The binder covered a largely helical patch on HypA, a bacterial hydrogenase maturation factor. One helix presented a nonpolar face of phenylalanine, alanine and leucine, with a glutamine near one end and a glutamate in the loop beyond the other. The target's amino terminus lay alongside.

The target sequence was: MHELSIVSGIVESVLDFVEAREIKKVLGVRLAVGELTHLEIEQLQFCYTALVEQTAVQGSTLEVDVVPARVSCPHCLYEGLPKYWEDALSMAPVPTLQCPQCGKATEATQGHECAIKTIKYVT

The starting binder, a nanobody, was: EVQLVESGGGLVQPGGSLTLSCAASGFTFSASVMAWYRQAPGKKRELVAYILTSGGTKYMKSVKGRFTISRDNAKNSVYLQMNSLRAEDTAVYYCAAVDLLSMQLYWGQGTLVTVSS

Modelled complex:
Amino acid sequence: MHELSIVSGIVESVLDFVEAREIKKVLGVRLAVGELTHLEIEQLQFCYTALVEQTAVQGSTLEVDVVPARVSCPHCLYEGLPKYWEDALSMAPVPTLQCPQCGKATEATQGHECAIKTIKYVT
Amino acid sequence: EVQLVESGGGLVQPGGSLTLSCAASGFTFSASVMAWYRQAPGKKRELVAYILTSGGTKYMKSVKGRFTISRDNAKNSVYLQMNSLRAEDTAVYYCAAVDLLSMQLYWGQGTLVTVSS
């Protein structure tokens, strides 16, 4: 599971952060996740809750901020939102790297993020 | 060899009830977080409920108050009691385990639940 591996690394980072400090309790972790990662938010949150069991940070929650995709087209110089495709059953749009203006491949300028923004804790 | 074997699926009328069971073997069940997922035709798999090693539970919003997850560590089993079933609950239900000792995620083969008059 892709999400399990990612969250395992996140939990390790949080535990390292706690170990370096005199922290009594971690309340939560806020993660920035880009739309272009295609990570499932509920799956990330489940994996986090599971992996923190029996650790110093058990009971803490994972909150996810979705970072919108943005692209730059080297062909027609468009900059902005990518072309989205509708998922037929979920109604949720899926970002692509396709230029909405010319249809050619773009370069992502935003949307691949997967990083801890903040850790909330008490001392 | 890890095995998760679901049972208890079937055809049920709207408003009816079913109990799903998942028998586990090949890993330390008591050191595992257990979950139920479901996947309706043409939809993404979604988390339905989980139960922690401590017994703490969480449910997706659409099933809260209708479904109950429980575990029996002596029988290496996890259960999903499904009440007040609706047509939108029709799906293949999968048992899942996160084994905290090996850091592995395991999946069952699934059991079909059909809610139809």
């Amino acid at each position: 599971m892709h999400e399990l591996s990612i969250v395992s690394g996140i939990v390790e980072s949080v535990l390292d952060f706690v170990e370096a400090r005199e922290i009594k309790k971690v309340l939560g972790v806020r993660l920035a996740v880009g739309e272009l990662t295609h990570l499932e938010i509920e799956q990330l949150q489940f994996c986090y809750t599971a992996l923190v069991e029996q650790t110093a940070v058990q009971g803490s929650t994972l909150e996810v901020d979705v970072v919108p995709a943005r692209v730059s087209c080297p062909h027609c110089l468009y900059e902005g939102l990518p072309k989205y495709w509708e998922d037929a059953l979920s109604m949720a749009p899926v970002p692509t790297l396709q230029c909405p203006q010319c249809g050619k491949a773009t370069e992502a300028t935003q949307g691949h993020e997967c990083a801890i923004k903040t850790i909330k804790y008490v001392t | 060899e890890v095995q998760l074997v679901e049972s208890g699926g079937g055809l049920v009328q709207p408003g009816g009830s079913l109990t799903l069971s998942c028998a586990a073997s090949g890993f330390t069940f008591s050191a595992s977080v257990m979950a139920w997922y479901r996947q309706a035709p043409g939809k993404k798999r979604e988390l339905v409920a989980y139960i922690l090693t401590s017994g703490g539970t969480k449910y997706m919003k659409s099933v809260k108050g209708r479904f109950t997850i429980s575990r029996d560590n002596a029988k290496n089993s996890v259960y999903l009691q499904m009440n007040s079933l609706r047509a939108e609950d029709t799906a293949v239900y999968y048992c899942a385990a996160v084994d905290l000792l090996s850091m592995q995620l395991y999946w069952g083969q699934g059991t079909l639940v059909t809610v139809s008059s």

Residues are numbered sequentially along each chain, without an antibody numbering scheme. The structures and binding effects were all predicted rather than measured, and may be mistaken. Each design was made from, and compared with, the best one so far, called the reference, which at first was the starting nanobody.

## Design 1: Y50F

Y50F removed the hydroxyl from Tyr50, a residue of the binder's CDR2 loop that rested against target Phe46 and Thr49. The mutation was predicted to impair binding, and no reliable pose emerged. Since phenylalanine retains the ring, the hydroxyl probably mattered, although the tyrosine's contacts did not reveal why.

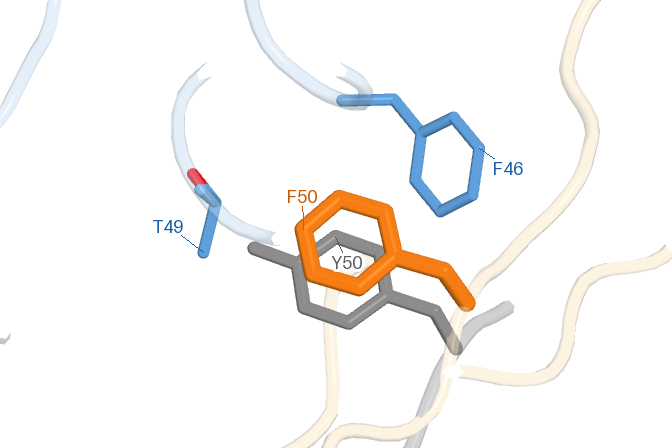
Y50F is shown with the old side chain in gray, the new one in orange and target Phe46 and Thr49 in blue. Here and below, any dashes link polar atoms that lie close in one sampled model; the text follows the consensus of the predictions, so the two can differ.

## Design 2: A35R/L52R

A35R/L52R put arginines in place of CDR1 Ala35, which touched target Phe46, and CDR2 Leu52, which touched target Thr49 and Glu53. Predicted binding was impaired, and the binder's placement became uncertain. Long, charged side chains may have fitted these packing sites poorly, but either mutation could have been responsible.

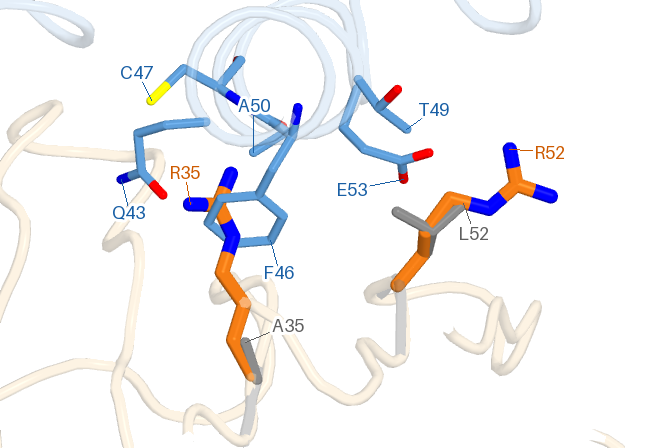
A35R/L52R is overlaid on the reference pose near target Phe46, Thr49 and Glu53.

## Design 3: Y50R/L100Y

Y50R/L100Y replaced Tyr50, the partner of target Phe46 and Thr49, and CDR3 Leu100, which lay against target Leu51 and Glu53. The pair was predicted to impair binding. No dependable complex was obtained. Losing Tyr50 might have been enough, given design 1, so the effect of Tyr100 remained unknown.

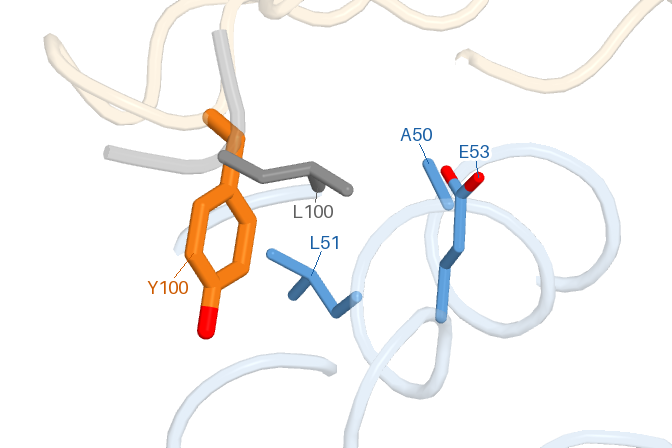
L100Y is shown beside target Ala50, Leu51 and Glu53.

## Design 4: Y50M/T53Q

In Y50M/T53Q, methionine replaced the ring that met target Phe46 and Thr49, and glutamine replaced CDR2 Thr53, which hydrogen-bonded to target Glu53. Together they impaired predicted binding, leaving the new contacts unresolved. Methionine lacks tyrosine's flat face and hydroxyl, while glutamine may have been too long to reproduce threonine's bond.

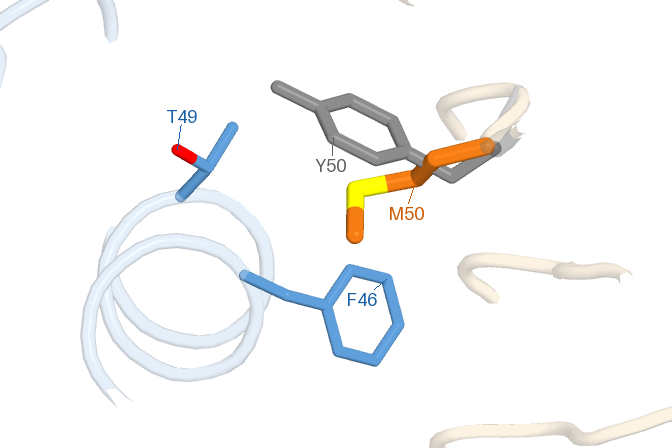
Y50M is overlaid on the reference pose beside target Phe46 and Thr49.

## Design 5: V33W/T53Q

V33W/T53Q enlarged CDR1 Val33, which sat against target Phe46 and Ala50, and again replaced the threonine bonded to target Glu53. Binding was predicted to be impaired, and the binder could not be placed with confidence. Tryptophan may have crowded the helix, though its effect could not be separated from that of Gln53.

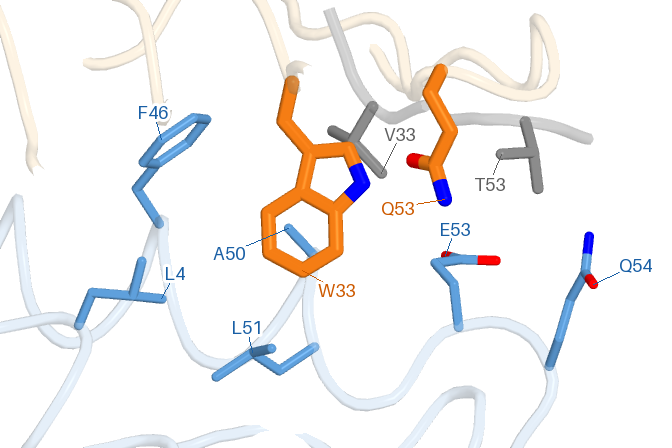
V33W/T53Q is shown with target Phe46, Ala50, Glu53 and Gln54.

## Design 6: L100K

L100K exchanged the CDR3 leucine lying against target Leu51 and Glu53 for lysine. This mutation was predicted to improve binding greatly, and the design became the reference.

Lys100 packed against target Ala50 and Leu51 and hydrogen-bonded to the backbone of Ala50 and Glu53. Lysine probably suited the site because its hydrocarbon stem preserved packing while its amino group reached carbonyls exposed at the end of the helix. Elsewhere, binder Thr53 added packing and a backbone hydrogen bond to target Glu53, and the backbone of binder Leu47 bonded to target Glu42. The hydrogen bond from framework Tyr37 to target Gln43 was lost.

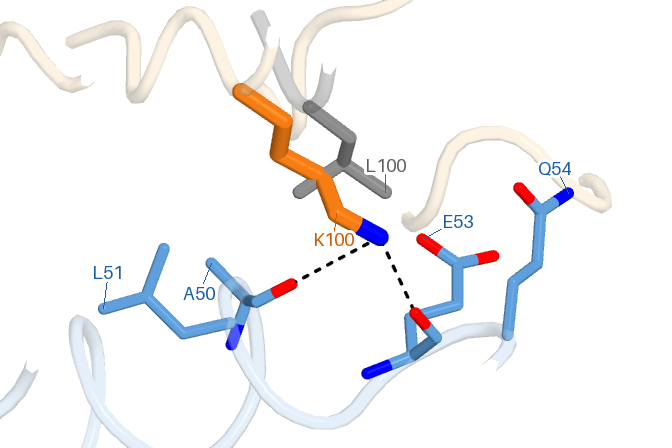
L100K is shown among target Ala50, Leu51, Glu53 and Gln54.

## Design 7: L52H

With Lys100 carried forward, L52H altered CDR2 Leu52, which now leaned on target Glu53. The mutation was predicted to impair binding severely, and no trustworthy pose remained. A rigid, polar ring was perhaps a poor substitute for leucine against the hydrocarbon part of the glutamate.

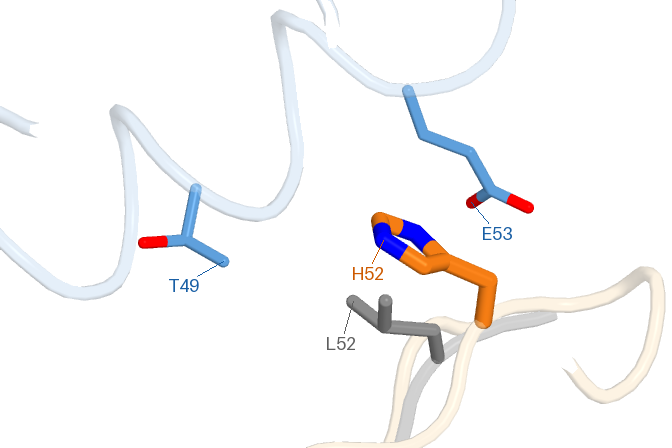
L52H is shown next to target Thr49 and Glu53.

## Design 8: V33M/M103D

V33M/M103D lengthened the residue touching target Phe46 and Ala50 and replaced CDR3 Met103, which touched target Leu51. Predicted binding was greatly impaired, with no clear arrangement of the complex. A carboxylate beside leucine would be costly to strip of water, and Met33 may also have been too long.

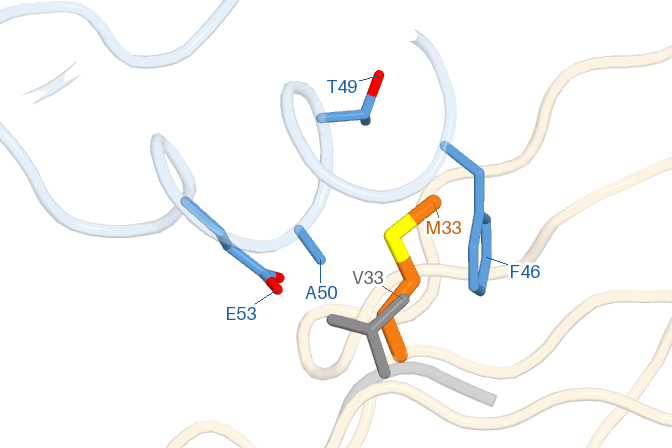
V33M is shown near target Phe46, Thr49 and Ala50.

## Design 9: T53Y

T53Y replaced Thr53, which nestled against target Glu53, bonded to it through both backbone and side chain, and also bonded to target Gln54. A large impairment of binding was predicted. The new contacts could not be established, but tyrosine carries its hydroxyl far from the backbone and probably could not rebuild this compact network.

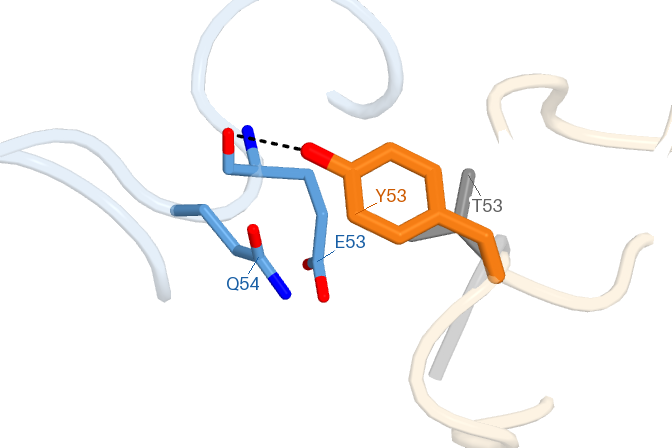
T53Y is shown with target Glu53 and Gln54.

## Design 10: L52Y/L105K

L52Y/L105K changed Leu52, beside target Glu53, and CDR3 Leu105, which contacted target Gln43 in this reference. The combination was predicted to impair binding strongly and gave no reliable pose. Added bulk at position 52 or added charge at position 105 could each have disturbed the packing.

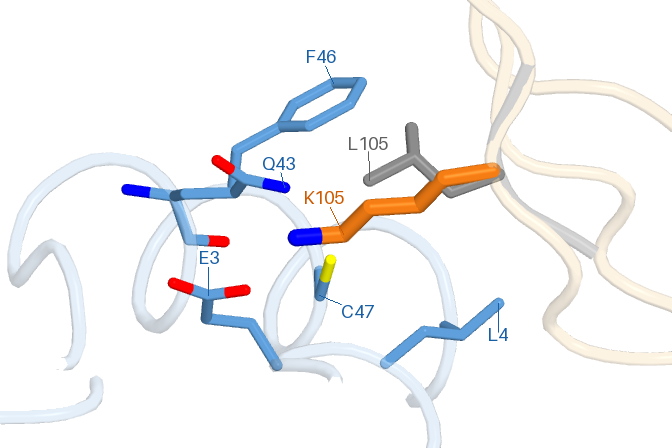
L105K is overlaid on the reference pose near target Leu4, Gln43 and Phe46.

## Design 11: L52Q

L52Q substituted glutamine for the leucine resting on target Glu53. Predicted binding was sharply impaired, and the binder's position was left in doubt. Glutamine is close to leucine in size, which suggested that nonpolar character or branched shape mattered here.

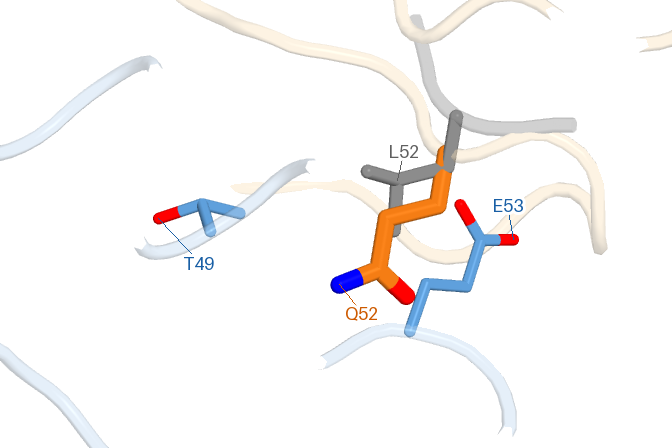
L52Q is shown beside target Thr49 and Glu53.

## Design 12: V98L/K100N

V98L/K100N altered CDR3 at Val98, which packed against target Phe46 and Ala50, and at Lys100, which bonded to the backbone of target Ala50 and Glu53. The pair was predicted to impair binding.

Leu98 touched target Ala50 and Leu51 but no longer Phe46. Asn100 kept the packing on Leu51 and the bond to the Glu53 backbone, but lost Ala50. Binder Tyr37 regained target Gln43 and framework Lys44 formed a salt bridge with target Glu40, while the Leu47 and Thr53 contacts acquired in design 6 disappeared. Asparagine's shorter reach or leucine's altered fit may have outweighed the gains.

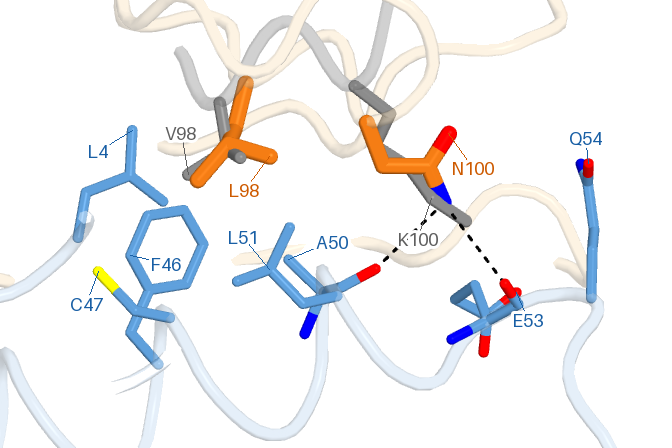
V98L/K100N is shown with target Phe46, Ala50, Leu51 and Glu53.

## Design 13: K58N/M103I

K58N/M103I replaced CDR2 Lys58, which had no persistent contact with the target, and Met103, which lay on target Leu51. The mutations were predicted to improve binding greatly, and both joined L100K in the new reference.

Asn58 likewise found no lasting partner, whereas Ile103 packed against target Leu4 in the amino-terminal helix. Binder Tyr37 bonded to target Gln43, and binder Lys44 formed a salt bridge with target Glu40. Lys100 gained packing on target Glu53 but lost its bond to the Ala50 backbone, and binder Leu47 lost its bond to target Glu42. The new nonpolar contact may have seated the binder better, but neither mutation was tested alone.

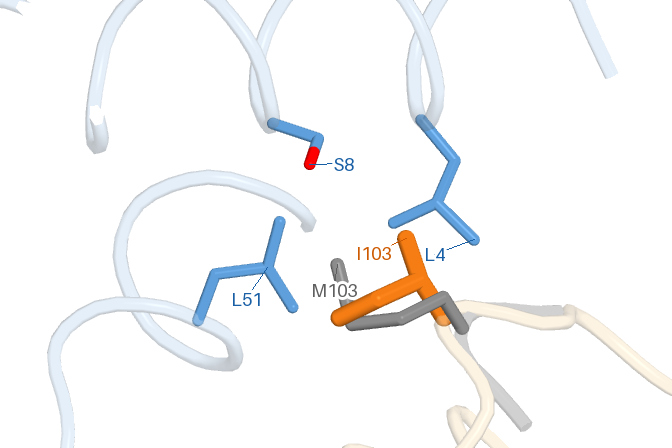
M103I is shown near target Leu4, Ser8 and Leu51.

## Design 14: S54N/V98K

S54N/V98K changed CDR2 Ser54, whose backbone and side chain bonded to target Glu53, and Val98, which covered target Phe46 and Ala50. Binding was predicted to be heavily impaired. The pose shifted, and neither new residue held a stable contact. Thr53 lost its packing and backbone bond to target Glu53, and Lys100 left target Ala50. A charge on the nonpolar face, or disruption of the serine's bonds, may have displaced the binder.

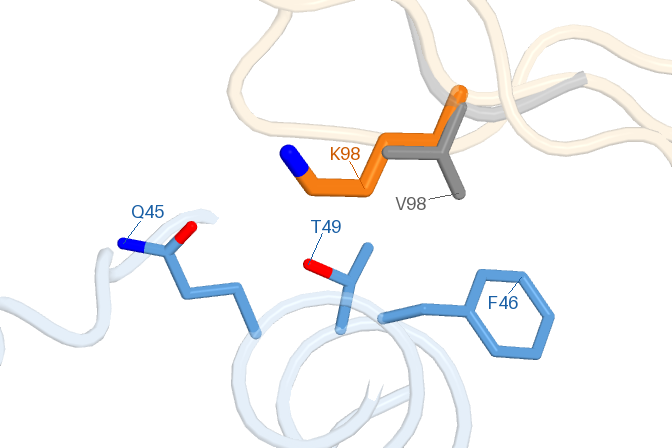
V98K is shown near target Gln45, Phe46 and Thr49, with the reference binder overlaid on the new pose.

## Design 15: Y50L/L105I

Y50L/L105I replaced the tyrosine against target Phe46 and Thr49 and reshaped Leu105, which now touched target Met1. These changes greatly impaired predicted binding, and no convincing pose was found. The result was consistent with a need for Tyr50, although Ile105 may have contributed.

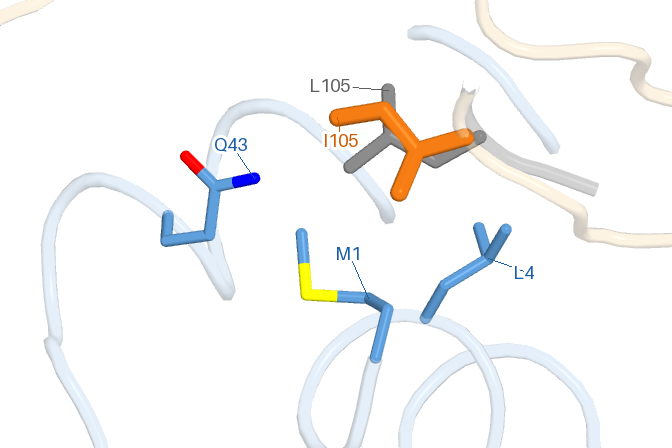
L105I is overlaid on the reference pose beside target Met1, Leu4 and Gln43.

## Design 16: L52K

L52K introduced a positive charge where Leu52 met target Glu53. The mutation was predicted to impair binding severely. Lys52 packed against target Thr49 and Glu53 without forming a salt bridge, and the bridge that Lys100 made to Glu53 in the reference was lost. As with histidine and glutamine, a polar group seemed ill suited to this position, and it may also have repelled Lys100.

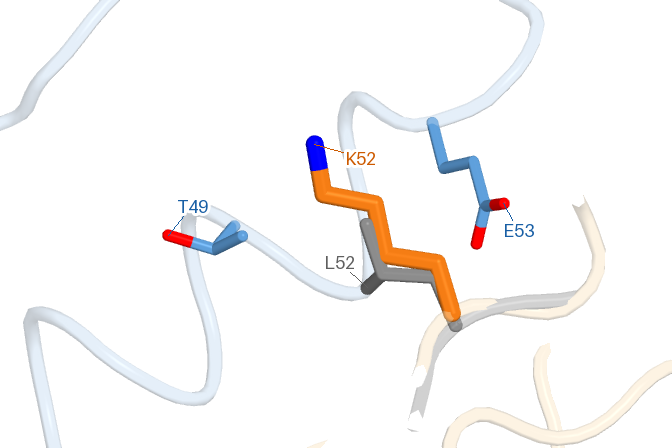
L52K is shown with target Thr49 and Glu53.

## Design 17: V33Y/L52D

V33Y/L52D placed tyrosine where valine met target Phe46 and Ala50, and aspartate where leucine met target Glu53. Predicted binding was strongly impaired, and the interface could not be modelled reliably. Crowding by the ring and repulsion between the carboxylates were both plausible causes.

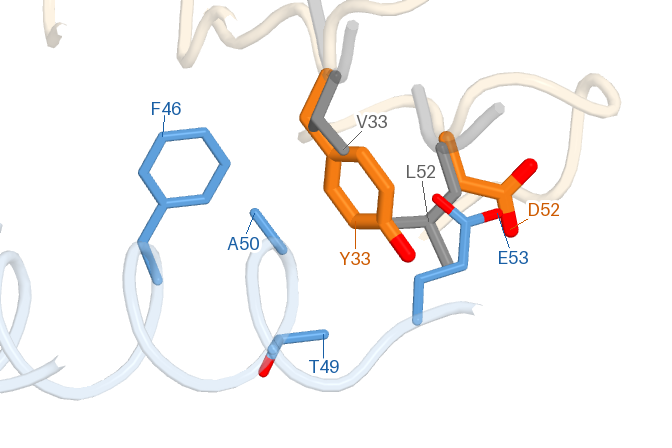
V33Y/L52D is shown beside target Phe46, Thr49, Ala50 and Glu53.

## Design 18: V98Y

V98Y put an aromatic ring in place of the CDR3 valine on target Phe46 and Ala50. It was predicted to impair binding greatly, leaving no dependable pose. Leucine, lysine and tyrosine are all larger than valine, so space was probably tight, though only tyrosine was tested alone.

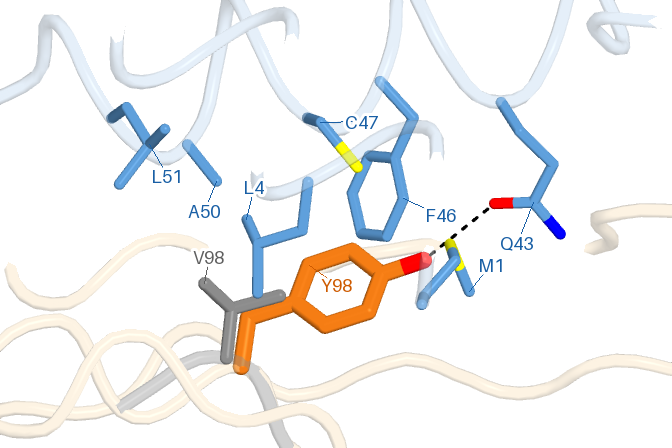
V98Y is shown among target Leu4, Phe46, Ala50 and Leu51.

## What the target favored

The best design was design 13, which carried K58N/L100K/M103I and was predicted to bind far better than the starting nanobody, with a confidently modelled interface.

Its sequence was: EVQLVESGGGLVQPGGSLTLSCAASGFTFSASVMAWYRQAPGKKRELVAYILTSGGTNYMKSVKGRFTISRDNAKNSVYLQMNSLRAEDTAVYYCAAVDKLSIQLYWGQGTLVTVSS

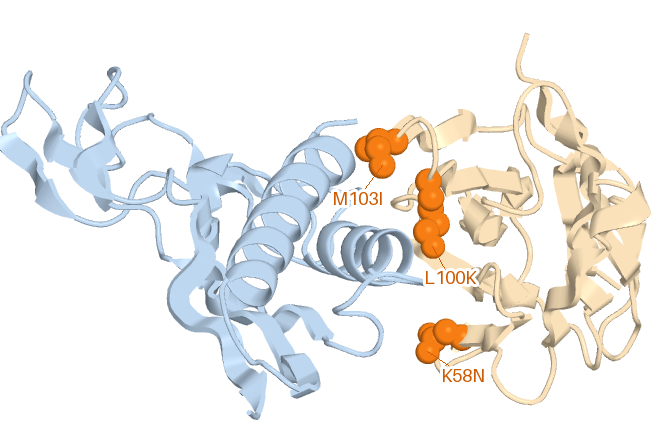
The whole complex is shown with the target in pale blue, the binder in pale orange and the K58N/L100K/M103I side chains as orange spheres.

The predictions favored close packing around target Phe46 and Ala50, supplied by the binder's small, nonpolar Val33, Ala35 and Val98 together with Leu47 and Tyr50. Around target Glu53, they favored nonpolar Leu52, the short hydroxyl side chains of Thr53 and Ser54, and a long, positive residue at position 100, where lysine gave the only gain traceable to a single mutation. At the edges, aliphatic Ile103, which arrived together with Asn58, met target Leu4, and Leu105 met target Met1. Framework Tyr37 and Lys44, never varied, provided polar partners for target Gln43 and Glu40.

The predictions argued against polar or charged replacements for Leu52, bulky rings at positions 53 and 98, and even the removal of Tyr50's hydroxyl. Larger residues at position 33 and charges at positions 35, 98, 103 and 105 also appeared unfavorable, although that evidence came only from paired mutations.